Engineer: The target is a carboxypeptidase regulatory-like domain-containing protein from Thermodesulfobacteriota.

Target sequence: MRNHLSVFLLTLVFLCCATHGAHAHKVNIFAYVEGGTVFTESYFPDGKPVSGGLIEVQDTKGNKLLEGKTDEKGLFSFPLPKNENLTIIINATMGHKNSFLLKESEM

Starting nanobody, numbered sequentially along the chain: EVQLVESGGGQVETGGSLRLSCQASGSTSDIWLMAWFRQRPGKEREFVATINLLGDRETYGSSVKGRFTISRDNAKSTVYLQMNSLKPEDTAVYYCYAKRDNEQSWGQGTQVTVSS

Analyst: All structures and binding effects here are computed predictions, not measurements.

Engineer: What does W32Q do in the nanobody's CDR1?

Analyst: Predicted binding is greatly reduced. The tryptophan lies across the target's K26, V27, N28, Y43 and P45. Glutamine keeps Y43 and P45 and hydrogen-bonds to N28, but gives up the rest. Elsewhere, the binder's E44, R45 and K99 lose links to the target's M107, S105 and N28, respectively. A slim amide probably cannot replace the broad ring, so the starting design remains our template.

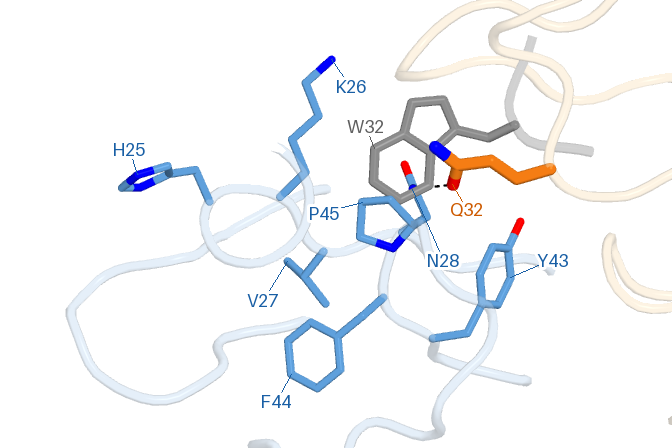
W32Q beside target K26, V27, N28, Y43 and P45, with the old side chain gray, the new one orange and target residues blue. The close-ups each come from a single predicted structure, whose polar contacts are dashed; the text counts only contacts that most of the models share.

Engineer: How about Q104I, in CDR3?

Analyst: Predicted binding is essentially unchanged. Glutamine rests against the target's F100 and hydrogen-bonds to the backbone of L101, while isoleucine makes no lasting contact. Other contacts shift, including a new hydrogen bond from binder N102 to target N98, which may compensate. The template keeps glutamine.

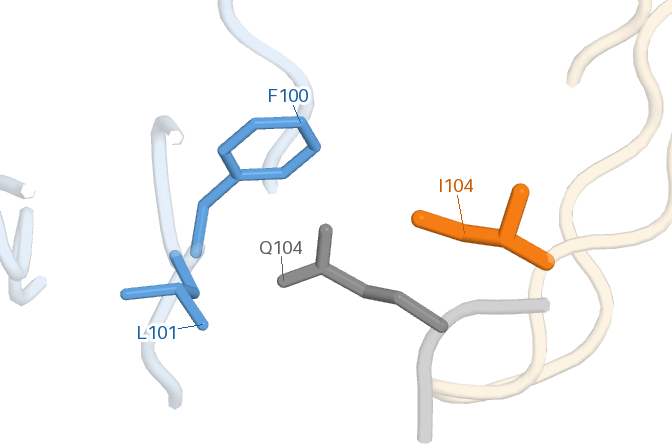
Q104I with target F100 and L101.

Engineer: And D101Q, in the same loop?

Analyst: The predicted effect is negative. Aspartate hydrogen-bonds to the target's N98 through both its backbone and its side chain, whereas glutamine retains only the backbone bond. The longer, neutral side chain seems a poorer match for N98, and aspartate stays.

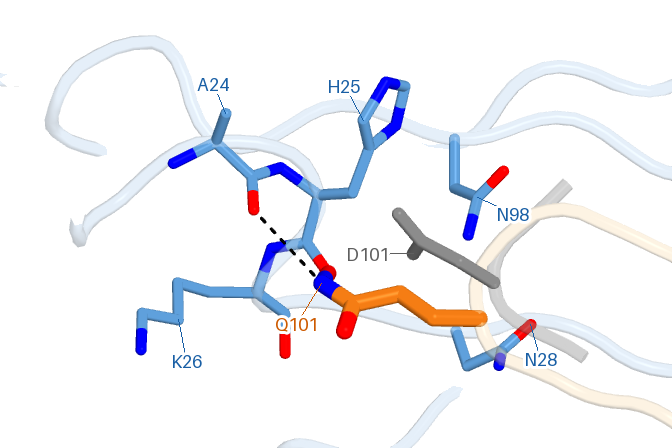
D101Q with target K26, N28 and N98.

Engineer: What happens with T59G in CDR2?

Analyst: Predicted affinity is far lower. Threonine sits against the target's Y32 and E41 and hydrogen-bonds to E41. The mutant cannot be placed reliably on the target, so its contacts are unknown. Glycine removes the side chain and frees the backbone, and either could unsettle this region. We keep threonine.

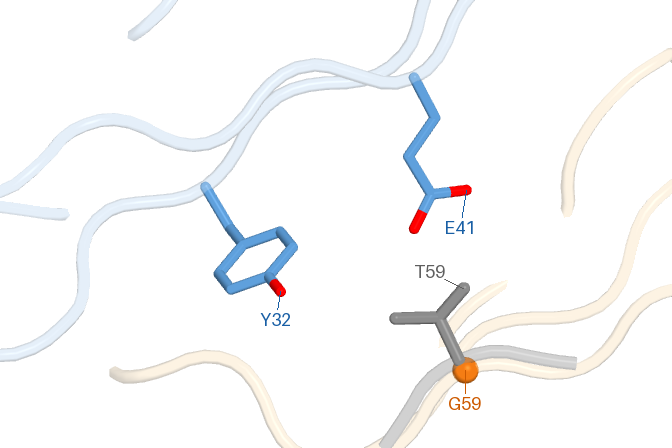
T59G near target Y32 and E41, with the mutant overlaid on the template's pose.

Engineer: What about Y97W, at the base of CDR3?

Analyst: It is predicted to weaken binding. Both rings touch the target's F30 and F100, and binder K99 even gains contact with target N28, so the contacts do not explain the loss. The bulkier ring may fit less comfortably. Tyrosine stays.

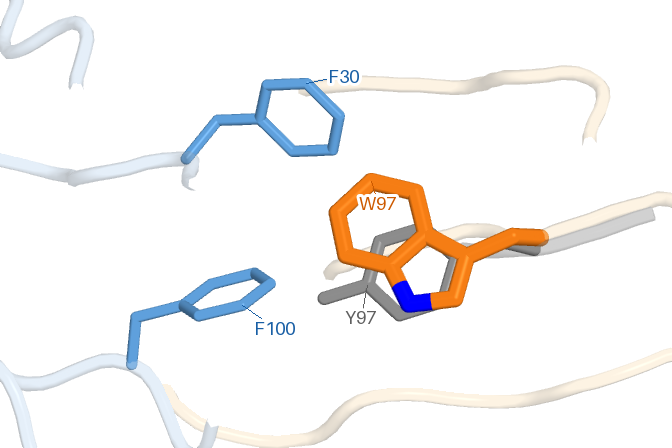
Y97W with target F30 and F100.

Engineer: Does A35S in CDR1 make a difference?

Analyst: Predicted binding is about the same. Alanine and serine both touch the target's F30, and the added hydroxyl finds no hydrogen-bond partner on the target. Either small residue appears acceptable, and the template keeps alanine.

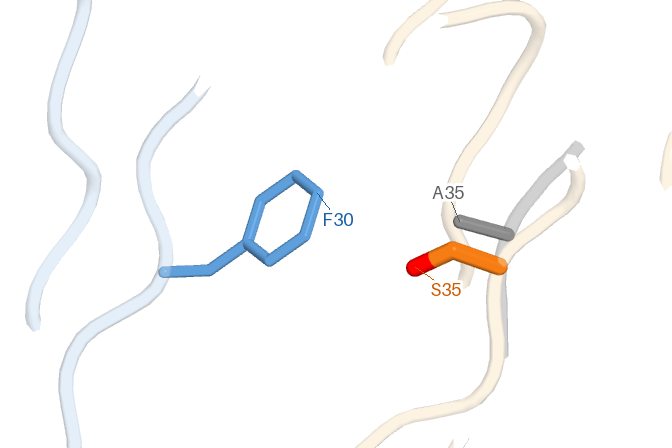
A35S with target F30.

Engineer: How does G55S fare in CDR2?

Analyst: Predicted binding is improved. Glycine has no stable contact, and serine only grazes the target's G47. However, binder L54 now reaches G47 too, and binder N102 hydrogen-bonds to target N98. The binder's W32 trades target V27 and P45 for I29, and its A35 leaves target F30. Several of these shifts also appear with Q104I, so they hardly explain the gain. Serine may instead steady the loop. This mutant becomes the template.

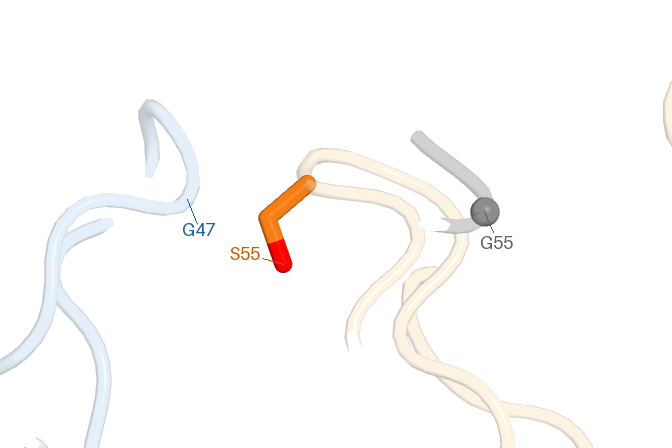
G55S near target G47, with the previous binder overlaid on the new pose.

Engineer: And L54A next door?

Analyst: Predicted affinity is higher. Leucine touches the target's D46 and G47. Alanine touches only D46, but binder S55 now settles against G47. My inference is that trimming a bulky, greasy group beside an acidic residue lets the two loops sit together more easily. The template now carries L54A/G55S.

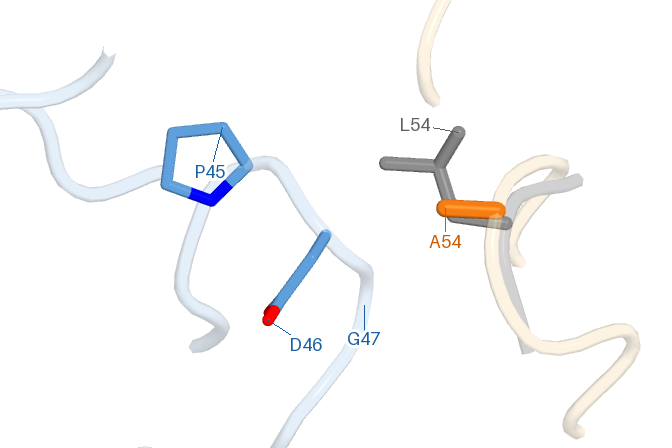
L54A with target P45, D46 and G47.

Engineer: What if we then make S55K?

Analyst: The change is predicted to weaken binding. Lysine touches the target's G47 as serine does, but forms no salt bridge with nearby D46. The contacts give no clear cause, though a long, charged chain may be awkward against this loop. Serine stays.

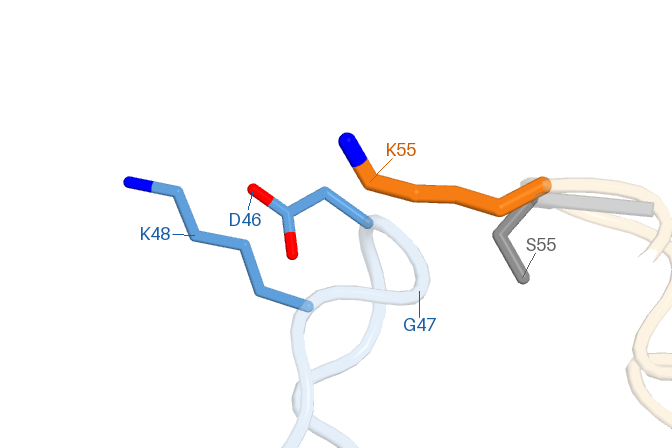
S55K with target D46, G47 and K48.

Engineer: Back in CDR3, what does K99L do?

Analyst: Its predicted effect is positive. In the current template, lysine touches only the target's F100, while leucine reaches both F30 and F100. An uncharged, hydrophobic side chain plausibly suits those aromatic rings better. The binder also gains hydrogen bonds from D101 to target N98 and from N102 to the target's S99 backbone, and its E44 meets target M107. K99L joins the template.

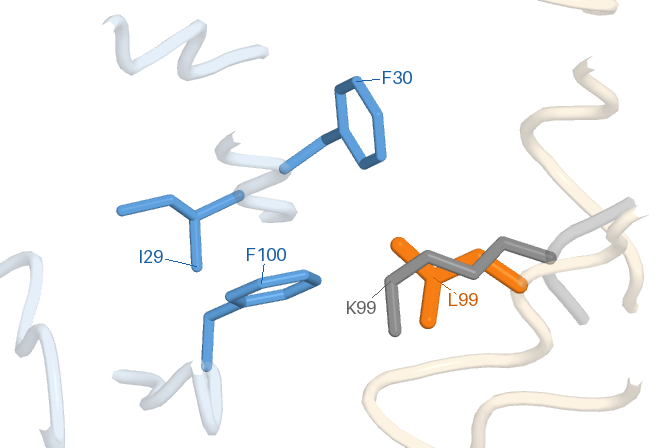
K99L with target I29, F30 and F100.

Engineer: How does Q104R compare with that template?

Analyst: Predicted affinity hardly moves. Arginine keeps the hydrogen bond to the target's L101 backbone and adds a salt bridge to E106. It also loses contact with F100 and brings its positive charge near target K103, while binder E44 leaves target M107. The gains and losses may cancel, and glutamine stays.

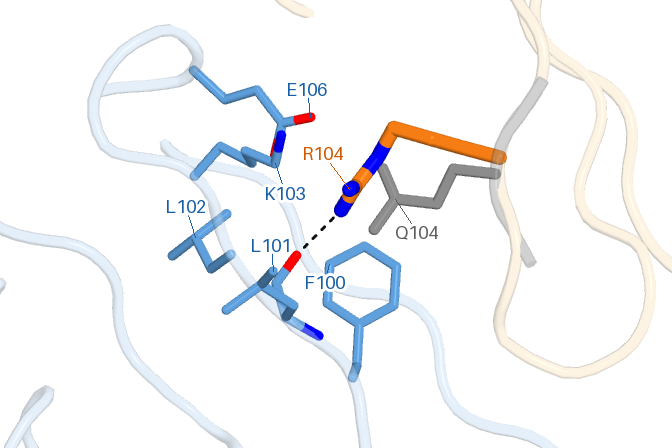
Q104R with target F100, L101, K103 and E106.

Engineer: What about L33E in CDR1?

Analyst: Predicted binding is reduced. Leucine lies against the target's F30. Glutamate still touches it and hydrogen-bonds to Y43, but sits near the equally negative E41. The binder's W32 and N52 gain hydrogen bonds, yet W32 loses target I29 and F30, and binder F37 also loses F30. Charge repulsion and poorer coverage of that ring probably outweigh the new bonds. We keep leucine.

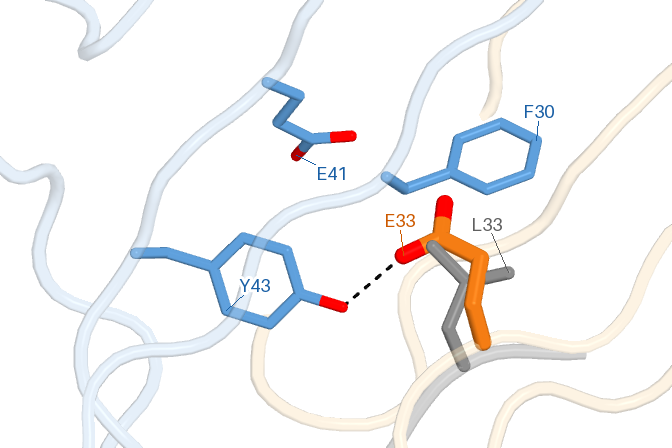
L33E with target F30, E41 and Y43.

Engineer: What does A54V give in CDR2?

Analyst: There is no appreciable change in predicted binding. Valine adds the target's G47 to alanine's contact with D46. Meanwhile, binder R57 gains contact with target L75 but loses its hydrogen bond to the K73 backbone. This position seems to tolerate valine's modest bulk better than leucine's longer reach. Alanine remains.

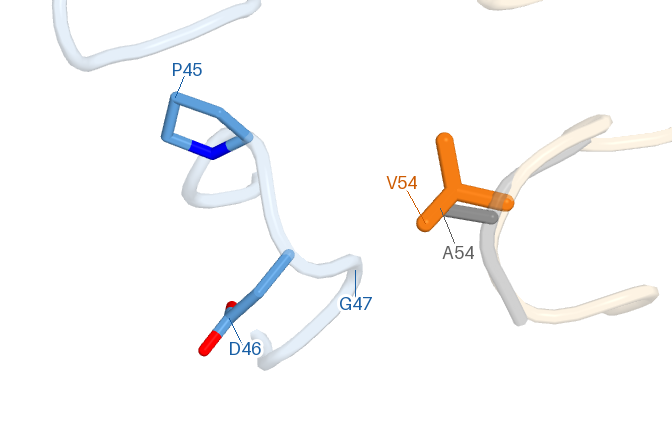
A54V with target P45, D46 and G47.

Engineer: And S55A?

Analyst: The predicted effect is neutral. Alanine touches the target's G47 just as serine does. Binder A54 loses target D46, and target Y43 exchanges binder R57 for N52. Taken with the glycine and lysine results, this suggests that a small side chain matters here, with or without a hydroxyl. Serine stays.

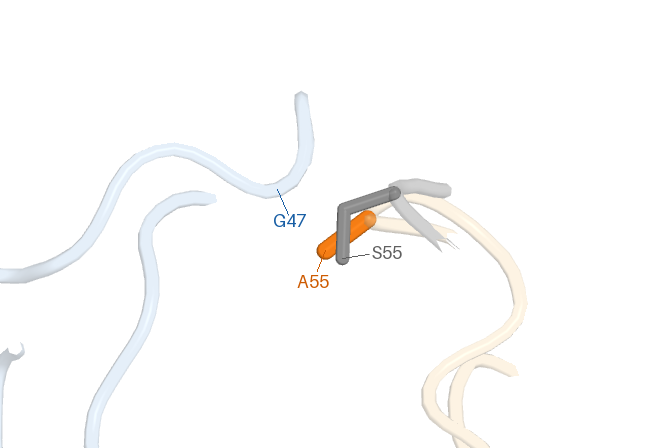
S55A with target G47.

Engineer: What happens with R57W, further along CDR2?

Analyst: Predicted affinity is much the same. Arginine lies against the target's Y43 and hydrogen-bonds to it and to the K73 backbone, while tryptophan merely brushes Y43. The contacts alone would suggest a loss, so those bonds may contribute little overall. The template retains arginine.

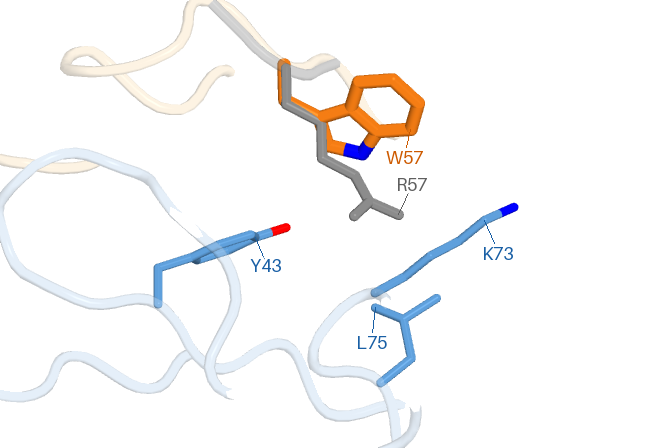
R57W with target Y43, K73 and L75.

Engineer: How about T59M?

Analyst: Predicted binding holds steady. Methionine gives up threonine's contact with the target's Y32 and its hydrogen bond to E41, but still touches E41 and extends to L75. That hydrogen bond therefore looks replaceable, perhaps by the new hydrophobic contact. Threonine stays.

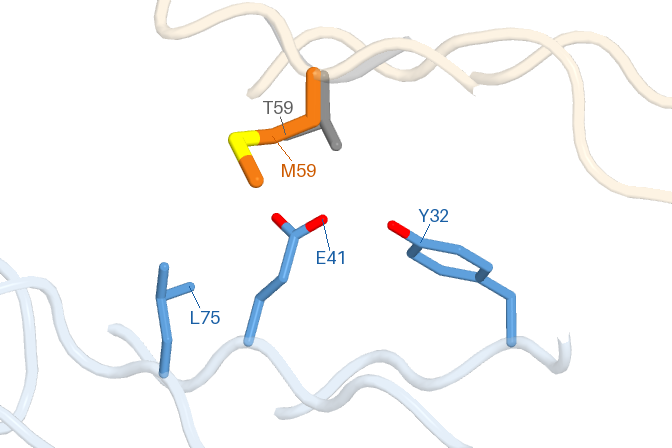
T59M with target Y32, E41 and L75.

Engineer: What does T50G do at the start of CDR2?

Analyst: It leaves predicted binding roughly unchanged. Threonine's contact with the target's F30 disappears, and binder E44 picks up target E106. Other binder side chains still surround F30, which may make this one dispensable. We keep threonine.

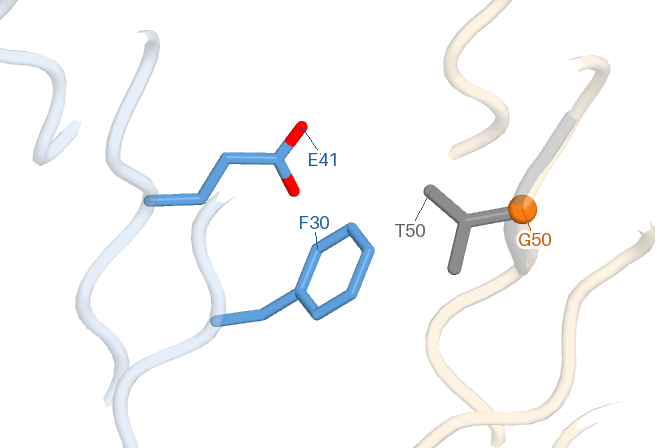
T50G with target F30 and E41.

Engineer: And T59S?

Analyst: The predicted effect is negligible. Serine keeps the hydrogen bond to the target's E41 but loses the close packing against Y32 and E41. Since serine and methionine both match threonine, no single contact seems essential. Glycine's large predicted loss may reflect losing them all, or an overly flexible backbone. The template is unchanged.

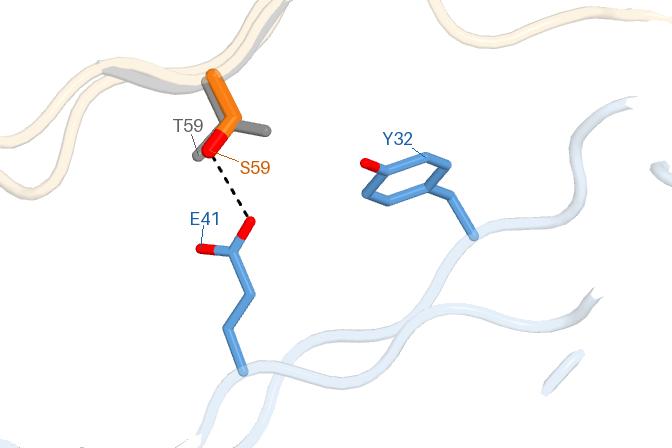
T59S with target Y32 and E41.

Engineer: Which design comes out best overall?

Analyst: The one carrying L54A/G55S/K99L. Its predicted binding is greatly improved over the start, and its interface is modelled with confidence.

Final sequence: EVQLVESGGGQVETGGSLRLSCQASGSTSDIWLMAWFRQRPGKEREFVATINLASDRETYGSSVKGRFTISRDNAKSTVYLQMNSLKPEDTAVYYCYALRDNEQSWGQGTQVTVSS

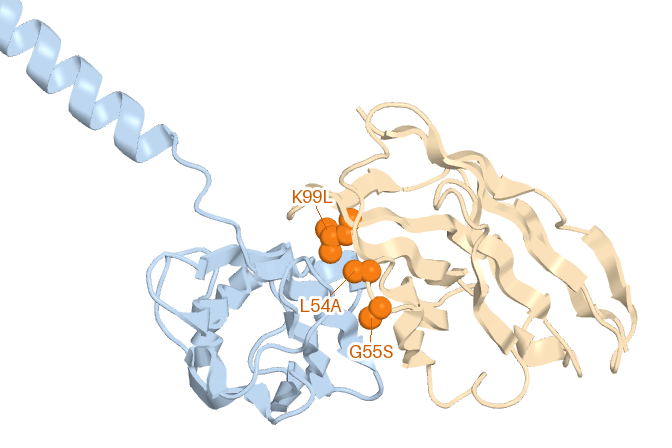
The final complex, with the target pale blue, the binder pale orange and side chains that differ from the start shown as orange spheres.

Engineer: So what does this target want from a binder?

Analyst: The predictions favor hydrophobic coverage of the target's exposed strands around F30, F100 and Y43. In the binder, that means a broad ring at W32, leucines at 33 and 99, and tyrosine rather than tryptophan at 97. Framework F37 and F47 also touch target F30, though their contribution is untested.

Around that center, the predictions favor the short, polar D101 facing target N98, and compact residues facing the target's D46 and G47: alanine or valine at binder position 54, and serine or alanine at 55. Binder position 59 accepts threonine, serine or methionine, while 35, 50, 57 and 104 tolerate the substitutions tried without gaining from them.

They argue against glutamine at binder positions 32 and 101, glycine at 55 or 59, long side chains at 54 and 55, lysine at 99, and a negative charge at 33 beside target E41. An added hydrogen bond or salt bridge does not by itself raise predicted affinity, particularly when it costs contact with the target's aromatic rings.